Client: Which surface of the target does this antibody Fv cover? The target is a homeodomain-like domain-containing protein from Nocardioides.

Target sequence: MMNRYSEGENPVPDRPDDLTLRLLAQIADGATTAQAAAACNVSESTLTRRMQALRRAWGLDNTMQVVVHAVRLGLV

Starting Fv: VH: EVQLVQSGAEVKKPGSSVKVSCKASGYTRSIQSSHWVRQAPGQGLEWIGEINPFEGYINYNQKFKDRATLTVDKSTSTAYMELSSLRSEDTAVYYCARHLLSLELEKEDTIWGQGTLVTVSS VL: DIQMTQSPSSVSASVGDRVTITCKASQGINKYLAWYQQKPGKSPKLLIYAAGNLQSGVPSRFSDSGSGTDFTLTISSLQPEDFATYFCQQYDNRPWTFGGGTKVEIK

Structure prediction before any mutation:
């Protein structure tokens, strides 16, 4: 994905960052939140905050819907 | 910083349609969604729906789903809201808003356009 | 839909007063509540997001507290520029829903 960031300006990611995409891929492959967090070397708290933030940004009800949405968009 | 500039005020007759534009300028590294909210005179705010300007998904408030159409033109960074079958109770200021989310920084913002007054009268 | 009940509908206060505004959600929204300021003829301005997070550039006299269903906005020492209408918004679920607003009038 083309990086549109310029130094001194607000960041402009068009999609979730690489860590979040790796977390989503783990859960899509059947990992528990504990397993996904461990595989990506982050706390479960970090995973949960990212999933809840993405759920709200995408207007979804839960983490499973977030994962399904990411798969449907081709992100994972 | 993202800024949103909306099209000008409109006067419409009942039964017609209105299409309000919202042009975005500036850069952000945030996940973005484009929202539409209206405020009738002396009233609170009412969410119409959202469209993701980059990923294309759309979500409507059930109240408006049969009359509202949200679109984006990526080449001009412009979002549009069209409301059909206008009635006098649709008289309101219509706002576009962008919800900006940085997952990495754990920061949010919601940036609003200046508003577009739509008056529906005979 | 999650209903947001905001009180009071208006308050008259003097410069330097402490003003408290409350919002109650009809069901749990965790901390996903935002507070806005809206001046006459202007668009809403975000003050606080995800309950407790003060937006950049917003004076520190603005703060909030709460989680779940009960939330408060506090202006610790009211200033002349704080004359405005304030309202809360939940964004835990769609549709976005907003409190009815609180008009703060400065004597």
């Amino acid at each position: 994905m083309m990086n549109r960031y310029s130094e001194g300006e607000n960041p402009v990611p068009d999609r979730p960052d690489d860590l979040t995409l790796r977390l989503l891929a783990q859960i899509a492959d059947g990992a528990t939140t504990a397993q996904a967090a461990a595989a990506c070397n982050v706390s479960e708290s970090t995973l949960t905050r990212r999933m809840q933030a993405l759920r709200r940004a995408w207007g979804l009800d839960n983490t499973m819907q977030v994962v399904v949405h990411a798969v449907r968009l081709g992100l994972v | 910083e993202v800024q949103l500039v909306q099209s000008g005020a409109e006067v419409k007759k009942p039964g017609s349609s209105v299409k309000v534009s919202c042009k975005a300028s500036g850069y952000t590294r945030s996940i973005q969604s484009s929202h539409w909210v209206r405020q009738a005179p002396g009233q609170g705010l009412e969410w119409i729906g959202e469209i993701n300007p980059f990923e294309g998904y759309i979500n409507y408030n059930q109240k408006f789903k049969d009359r509202a159409t949200l679109t984006v033109d990526k080449s001009t960074s412009t979002a549009y809201m069209e409301l059909s079958s206008l009635r006098s109770e649709d008289t309101a200021v219509y706002y576009c808003a962008r919800h900006l989310l940085s997952l990495e920084l754990e920061k949010e913002d919601t940036i609003w356009g200046q508003g577009t007054l739509v008056t529906v009268s005979s | 839909d999650i209903q947001m009940t905001q009180s009071p509908s208006s308050v008259s206060a003097s410069v330097g007063d402490r003003v408290t505004i409350t919002c109650k959600a009809s069901q749990g929204i965790n901390k996903y509540l935002a507070w806005y300021q809206q001046k006459p003829g202007k668009s809403p301005k975000l003050l606080i997001y995800a309950a407790g997070n003060l937006q950049s550039g917003v004076p520190s006299r603005f703060s909030d507290s709460g989680s779940g269903t009960d939330f408060t906005l506090t202006i610790s020492s009211l200033q002349p520029e704080d004359f405005a209408t304030y309202f809360c918004q939940q964004y835990d679920n769609r549709p976005w829903t907003f409190g009815g607003g609180t008009k703060v009038e400065i004597k």

Consultant: It covers the target's helix from Arg49 to Trp58, the loop around Asp14 and Pro16, and a patch at His69 and Leu73. Numbering is sequential along each chain. All structures and binding effects here are computed estimates, untested by experiment. Each mutant is compared with the parent, the best design so far.

Client: Heavy-chain Glu55 hydrogen-bonds to target Trp58 and touches Leu73, while light-chain Asn93 hydrogen-bonds to target Arg55. What do Glu55→Ile and Asn93→Lys do to binding?

Consultant: Predicted binding strengthens, and both swaps enter the parent. The pose shifts, with the isoleucine against target Trp58 and Leu73 and the lysine near the like-charged Arg55. A better hydrophobic match is plausible, though neither swap is tested alone.

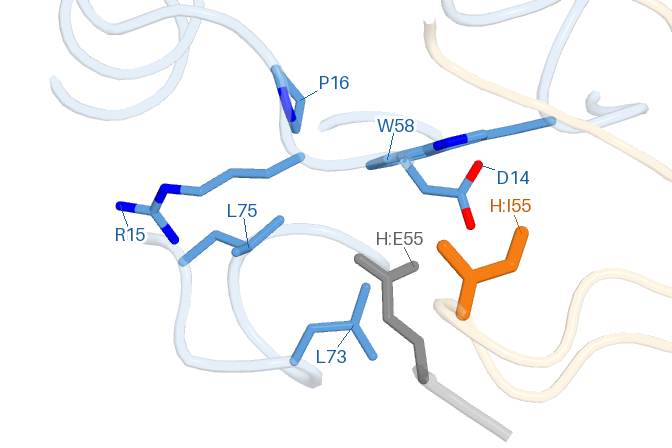
Heavy-chain Glu55→Ile, with the old side chain gray, the new one orange, and target residues including Trp58 and Leu73 blue. Here and below, any dashes link polar atoms that lie close in one sampled model; the text goes by what most predictions agree on, which may be fewer bonds.

Client: Light-chain Tyr91 rests against target Arg56. True or false: the Tyr91→Thr mutant and the parent bind about equally?

Consultant: False; it is predicted to bind far worse. No reliable pose emerges, perhaps because nothing in this parent compensates for the missing ring.

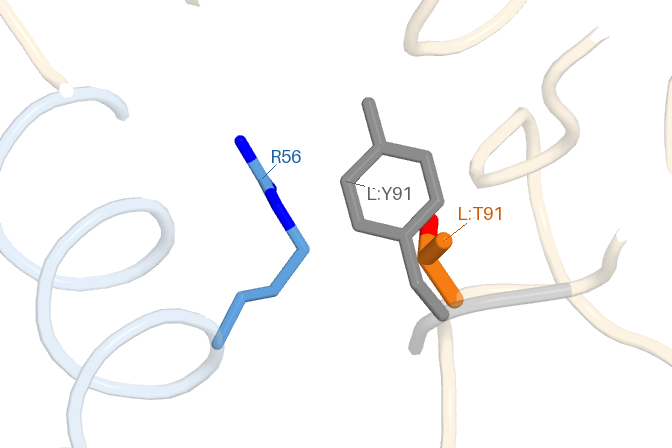
Light-chain Tyr91→Thr with target Arg56.

Client: Heavy-chain Tyr27 touches target Asn10, and heavy-chain Phe54 touches target Val12, Asp14, Arg15 and Leu75. Are Tyr27→Thr and Phe54→Tyr together beneficial?

Consultant: No, they are predicted to be detrimental. The pose shifts and neither new residue holds a steady contact, so lost packing is the likely cost.

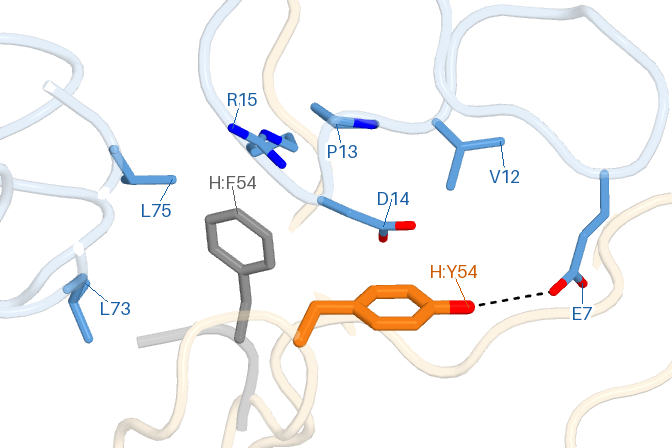
Heavy-chain Phe54→Tyr with target Val12, Asp14, Arg15 and Leu75.

Client: Heavy-chain Leu101 covers target Ala53 and Ala57, and light-chain Tyr32 packs against and hydrogen-bonds to target Arg56. Is Leu101→Ile with Tyr32→Trp an improvement?

Consultant: No, the prediction is a step backward. Both keep their packing partners, but the hydrogen bond to target Arg56 disappears, which may contribute.

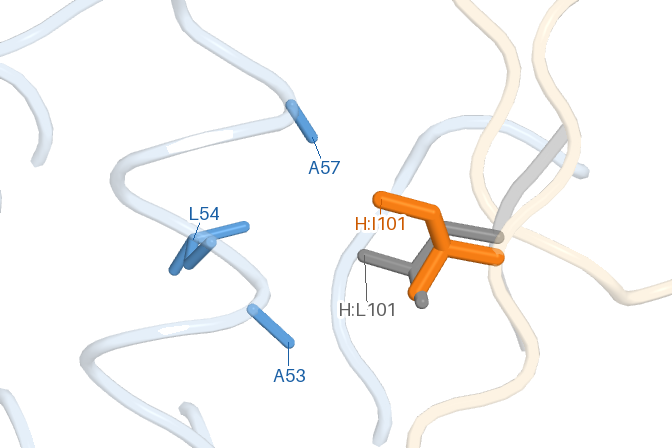
Heavy-chain Leu101→Ile with target Ala53, Leu54 and Ala57.

Client: Heavy-chain Tyr27 and Phe54 lie along the target loop from Asn10 to Arg15. What follows from Tyr27→Phe with Phe54→Leu?

Consultant: Modelled binding weakens. The new phenylalanine has no stable contact, and the leucine keeps only target Asp14 and Arg15, suggesting thinner coverage of the loop.

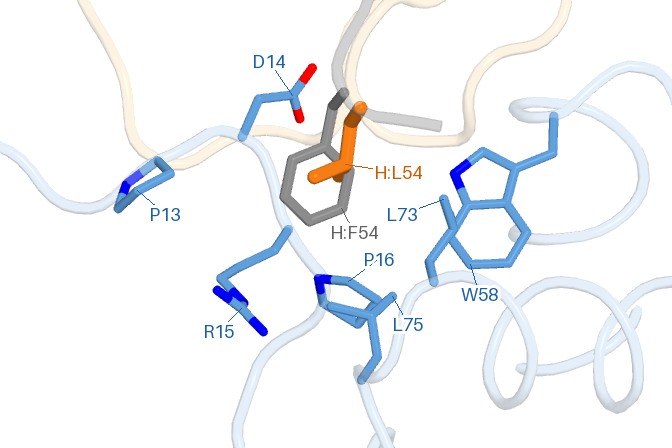
Heavy-chain Phe54→Leu with target Asp14, Arg15 and Leu75.

Client: Take heavy-chain Leu101→Trp, over target Ala53 and Ala57, with light-chain Tyr91→Phe, beside target Arg56. Is it true that binding stays about level?

Consultant: No, it is expected to be far worse, with no dependable pose. Tryptophan may be too bulky against the helix, or the lost tyrosine hydroxyl may matter.

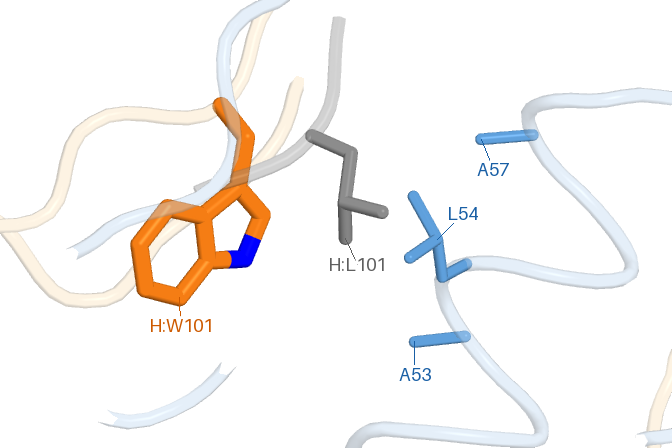
Heavy-chain Leu101→Trp overlaid on the parent's pose, with target Ala53, Leu54 and Ala57.

Client: Heavy-chain Tyr57 only grazes target Trp58 and Gly59. Can Tyr57→Gly be regarded as beneficial?

Consultant: Yes, predicted binding improves, and this mutant becomes the parent. Glycine makes no steady contact, but heavy-chain Ile55 reaches target His69, and heavy-chain Asn59 hydrogen-bonds to the target's Gly59 backbone. Removing the ring may let its neighbours settle closer, although some light-chain packing is lost.

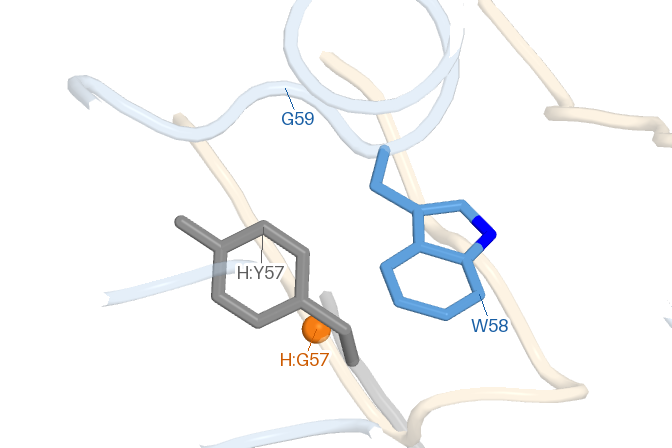
Heavy-chain Tyr57→Gly with target Trp58 and Gly59.

Client: Heavy-chain Arg29 brushes target Pro11, and light-chain Tyr32 still hydrogen-bonds to target Arg56. Does Arg29→Leu with Tyr32→Phe improve on the parent?

Consultant: No, it is a large computed step backward, and its placement is uncertain. Phenylalanine lacks the hydrogen-bonding hydroxyl, but losing the arginine could matter as much.

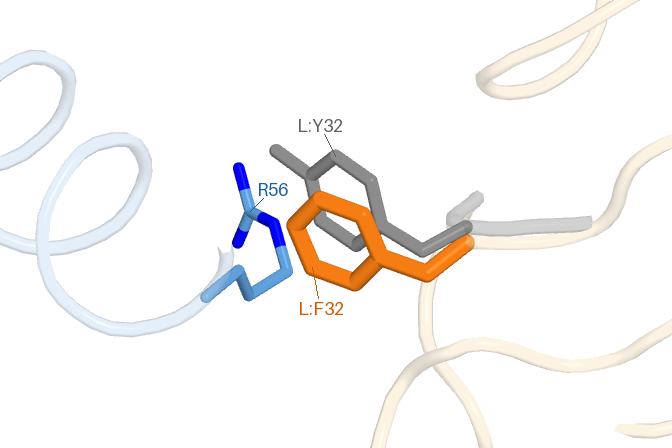
Light-chain Tyr32→Phe overlaid on the parent's pose, with target Arg56.

Client: Light-chain Tyr91 now hardly reaches target Arg56. What consequence does Tyr91→Thr have in this parent?

Consultant: Predicted binding becomes much weaker. The Fv takes a different pose, with the threonine hydrogen-bonded to the target's Arg72 backbone. The ring may help maintain this parent's orientation despite its marginal contact.

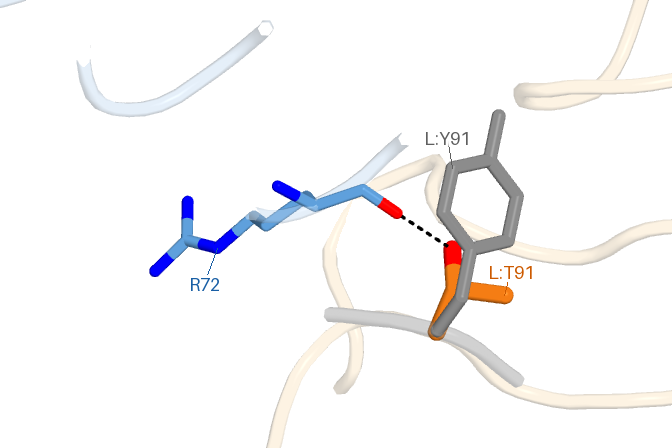
Light-chain Tyr91→Thr with target Arg72, the parent overlaid on the mutant's pose.

Client: Suppose I claim that heavy-chain Arg29→Ile alone, where the arginine skims target Pro11, leaves binding about equal. True or false?

Consultant: False; modelled binding is far worse, and no convincing pose appears. So faint a contact does not explain the loss.

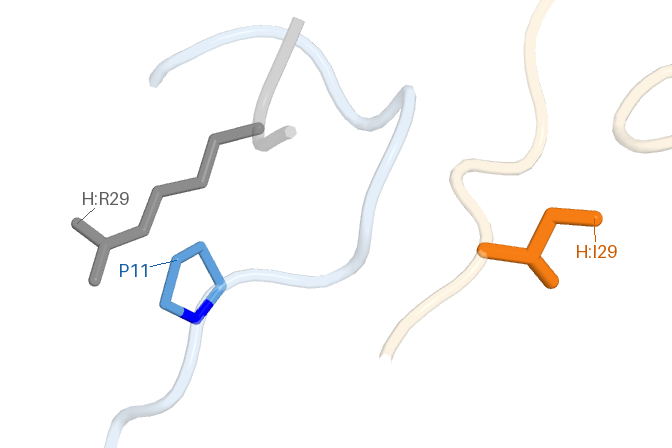
Heavy-chain Arg29→Ile overlaid on the parent's pose, with target Pro11.

Client: Heavy-chain Ile31 meets target Asp14 and Pro16, and heavy-chain Leu103 sits among target Pro16, Thr20, Arg50 and Ala53. Do Ile31→His and Leu103→Asn help?

Consultant: No, they are predicted to be highly detrimental, leaving the pose unresolved. More polar side chains probably suit the nonpolar surface around target Pro16 poorly.

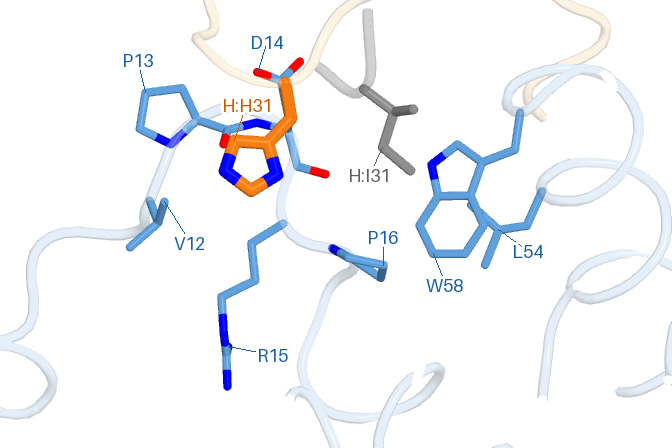
Heavy-chain Ile31→His overlaid on the parent's pose, with target Asp14 and Pro16.

Client: At those same positions around target Pro16, is heavy-chain Ile31→Gln with Leu103→Ile an improvement?

Consultant: No, it is a major predicted setback, again without a trustworthy pose. Glutamine adds polarity and isoleucine branches nearer the backbone than leucine; either could spoil the fit.

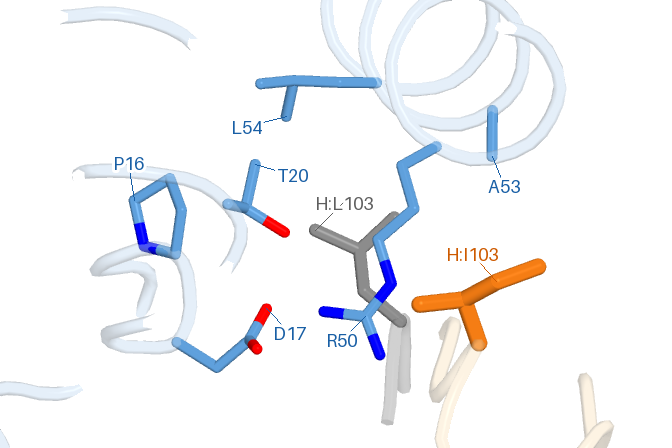
Heavy-chain Leu103→Ile overlaid on the parent's pose, with target Pro16, Thr20, Arg50 and Ala53.

Client: Heavy-chain Ser33 just reaches target Ala57, and heavy-chain Phe54 now contacts target Asp14, Trp58, Leu73 and Leu75. What do Ser33→Asn and Phe54→Tyr do?

Consultant: Computed binding becomes much weaker. In a shifted pose, the asparagine hydrogen-bonds to the target's Trp58 backbone, but the tyrosine retains only Leu73, and heavy-chain Leu101 leaves target Ala57. The new bond apparently cannot repay the lost packing.

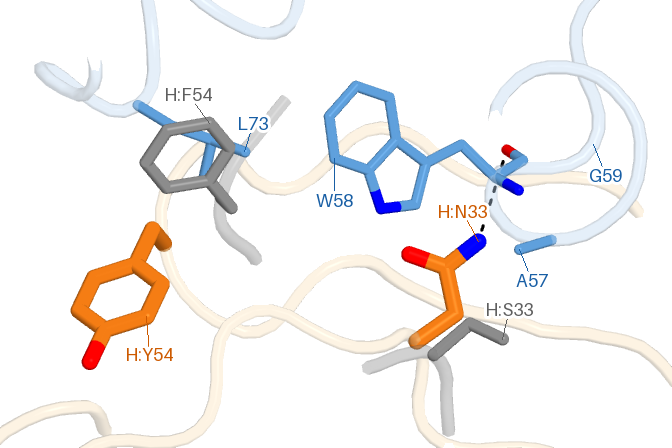
Heavy-chain Ser33→Asn and Phe54→Tyr with target Ala57, Trp58 and Leu73, the parent overlaid on the mutant's pose.

Client: Heavy-chain Ser102 has no steady target contact, and light-chain Tyr91 grazes target Arg56. True or false: Ser102→Asp with Tyr91→Thr binds about as well as the parent?

Consultant: False; it is predicted to bind better and becomes the parent. The threonine hydrogen-bonds to target Arg56, which also gains a salt bridge from heavy-chain Glu108. Since the threonine alone fares badly in the same parent, it appears to need the aspartate. That residue makes no steady contact, so its effect may be indirect, through loop shape or charge.

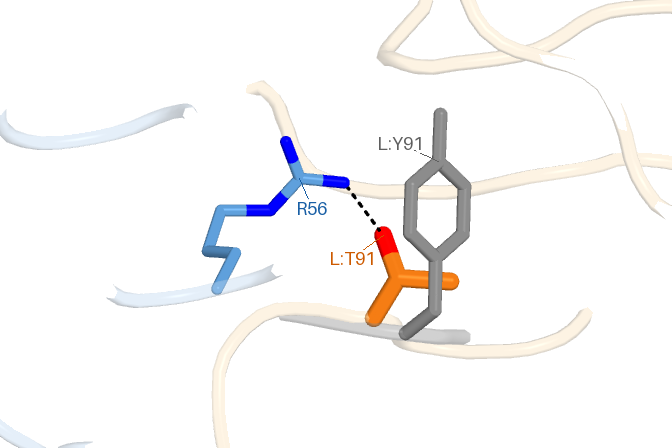
Light-chain Tyr91→Thr with target Arg56.

Client: Heavy-chain Arg29 now lies against target Tyr5 and Pro11, and heavy-chain Ile55 against target Trp58, His69 and Leu73, with a backbone hydrogen bond to His69. Is Arg29→Ser with Ile55→Val beneficial?

Consultant: No, it is expected to be very detrimental. The serine loses target Tyr5 and the valine loses target His69. Both may be too short, and contacts gained nearby do not seem to compensate.

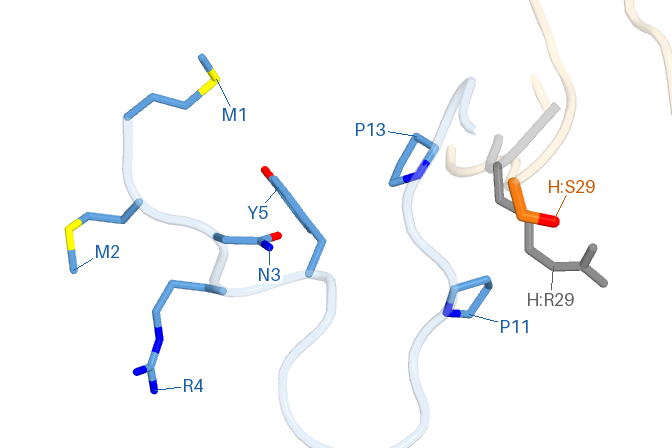
Heavy-chain Arg29→Ser with target Tyr5, Pro11 and Pro13.

Client: Heavy-chain His99 touches target Ala57. Is His99→Leu an improvement?

Consultant: No, predicted binding steps backward. The leucine still touches target Ala57, but heavy-chain Phe54 loses target Arg15 and heavy-chain Ile55 loses its packing against target His69. Histidine may position the surrounding interface better.

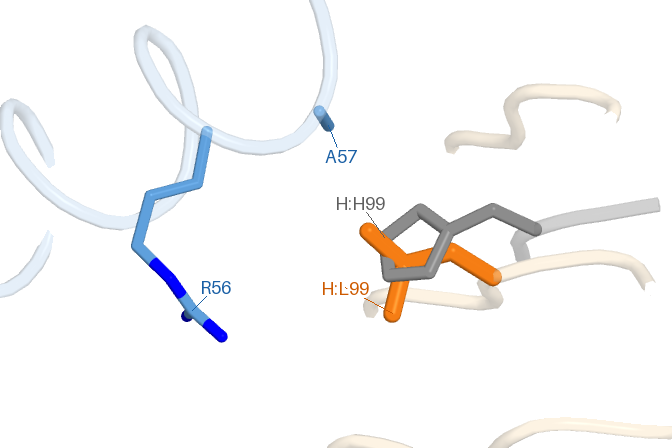
Heavy-chain His99→Leu with target Arg56 and Ala57.

Client: Which design ranks highest overall?

Consultant: The one carrying heavy-chain Glu55→Ile, Tyr57→Gly and Ser102→Asp with light-chain Tyr91→Thr and Asn93→Lys. It is predicted to bind far better than the start, and its interface is modelled with confidence.

Its sequence: VH: EVQLVQSGAEVKKPGSSVKVSCKASGYTRSIQSSHWVRQAPGQGLEWIGEINPFIGGINYNQKFKDRATLTVDKSTSTAYMELSSLRSEDTAVYYCARHLLDLELEKEDTIWGQGTLVTVSS VL: DIQMTQSPSSVSASVGDRVTITCKASQGINKYLAWYQQKPGKSPKLLIYAAGNLQSGVPSRFSDSGSGTDFTLTISSLQPEDFATYFCQQTDKRPWTFGGGTKVEIK

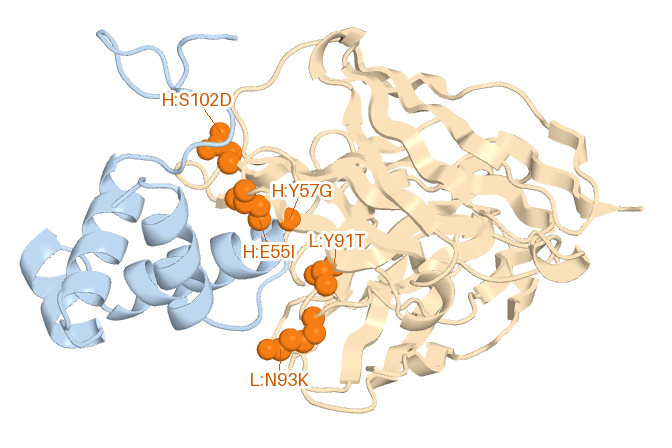
The whole final complex, with the target pale blue, the binder pale orange, and side chains that differ from the start as orange spheres.

Client: What does this target want from a binder?

Consultant: The predictions favor closely fitted hydrophobic side chains on the heavy chain: Ile31 and Leu103 around target Pro16, Leu101 over target Ala53 and Ala57, Phe54 against target Asp14, Arg15 and Leu75, and Ile55 against target Trp58, His69 and Leu73. They also favor glycine at heavy-chain 57 and keeping heavy-chain Arg29 and His99.

The arginines of the target's helix take acidic and polar partners. Heavy-chain Glu106 pairs with target Arg49, light-chain Asp92 with target Arg55, and heavy-chain Glu108 with target Arg56, supported by light-chain Tyr32 and Thr91.

The predictions argue against light-chain Thr91 without heavy-chain Asp102. More tentatively, because these swaps come in pairs, they disfavor replacing light-chain Tyr32 or heavy-chain Tyr27 and, on the heavy chain, polar residues at 31, asparagine or isoleucine at 103, tyrosine or leucine at 54, and isoleucine or tryptophan at 101.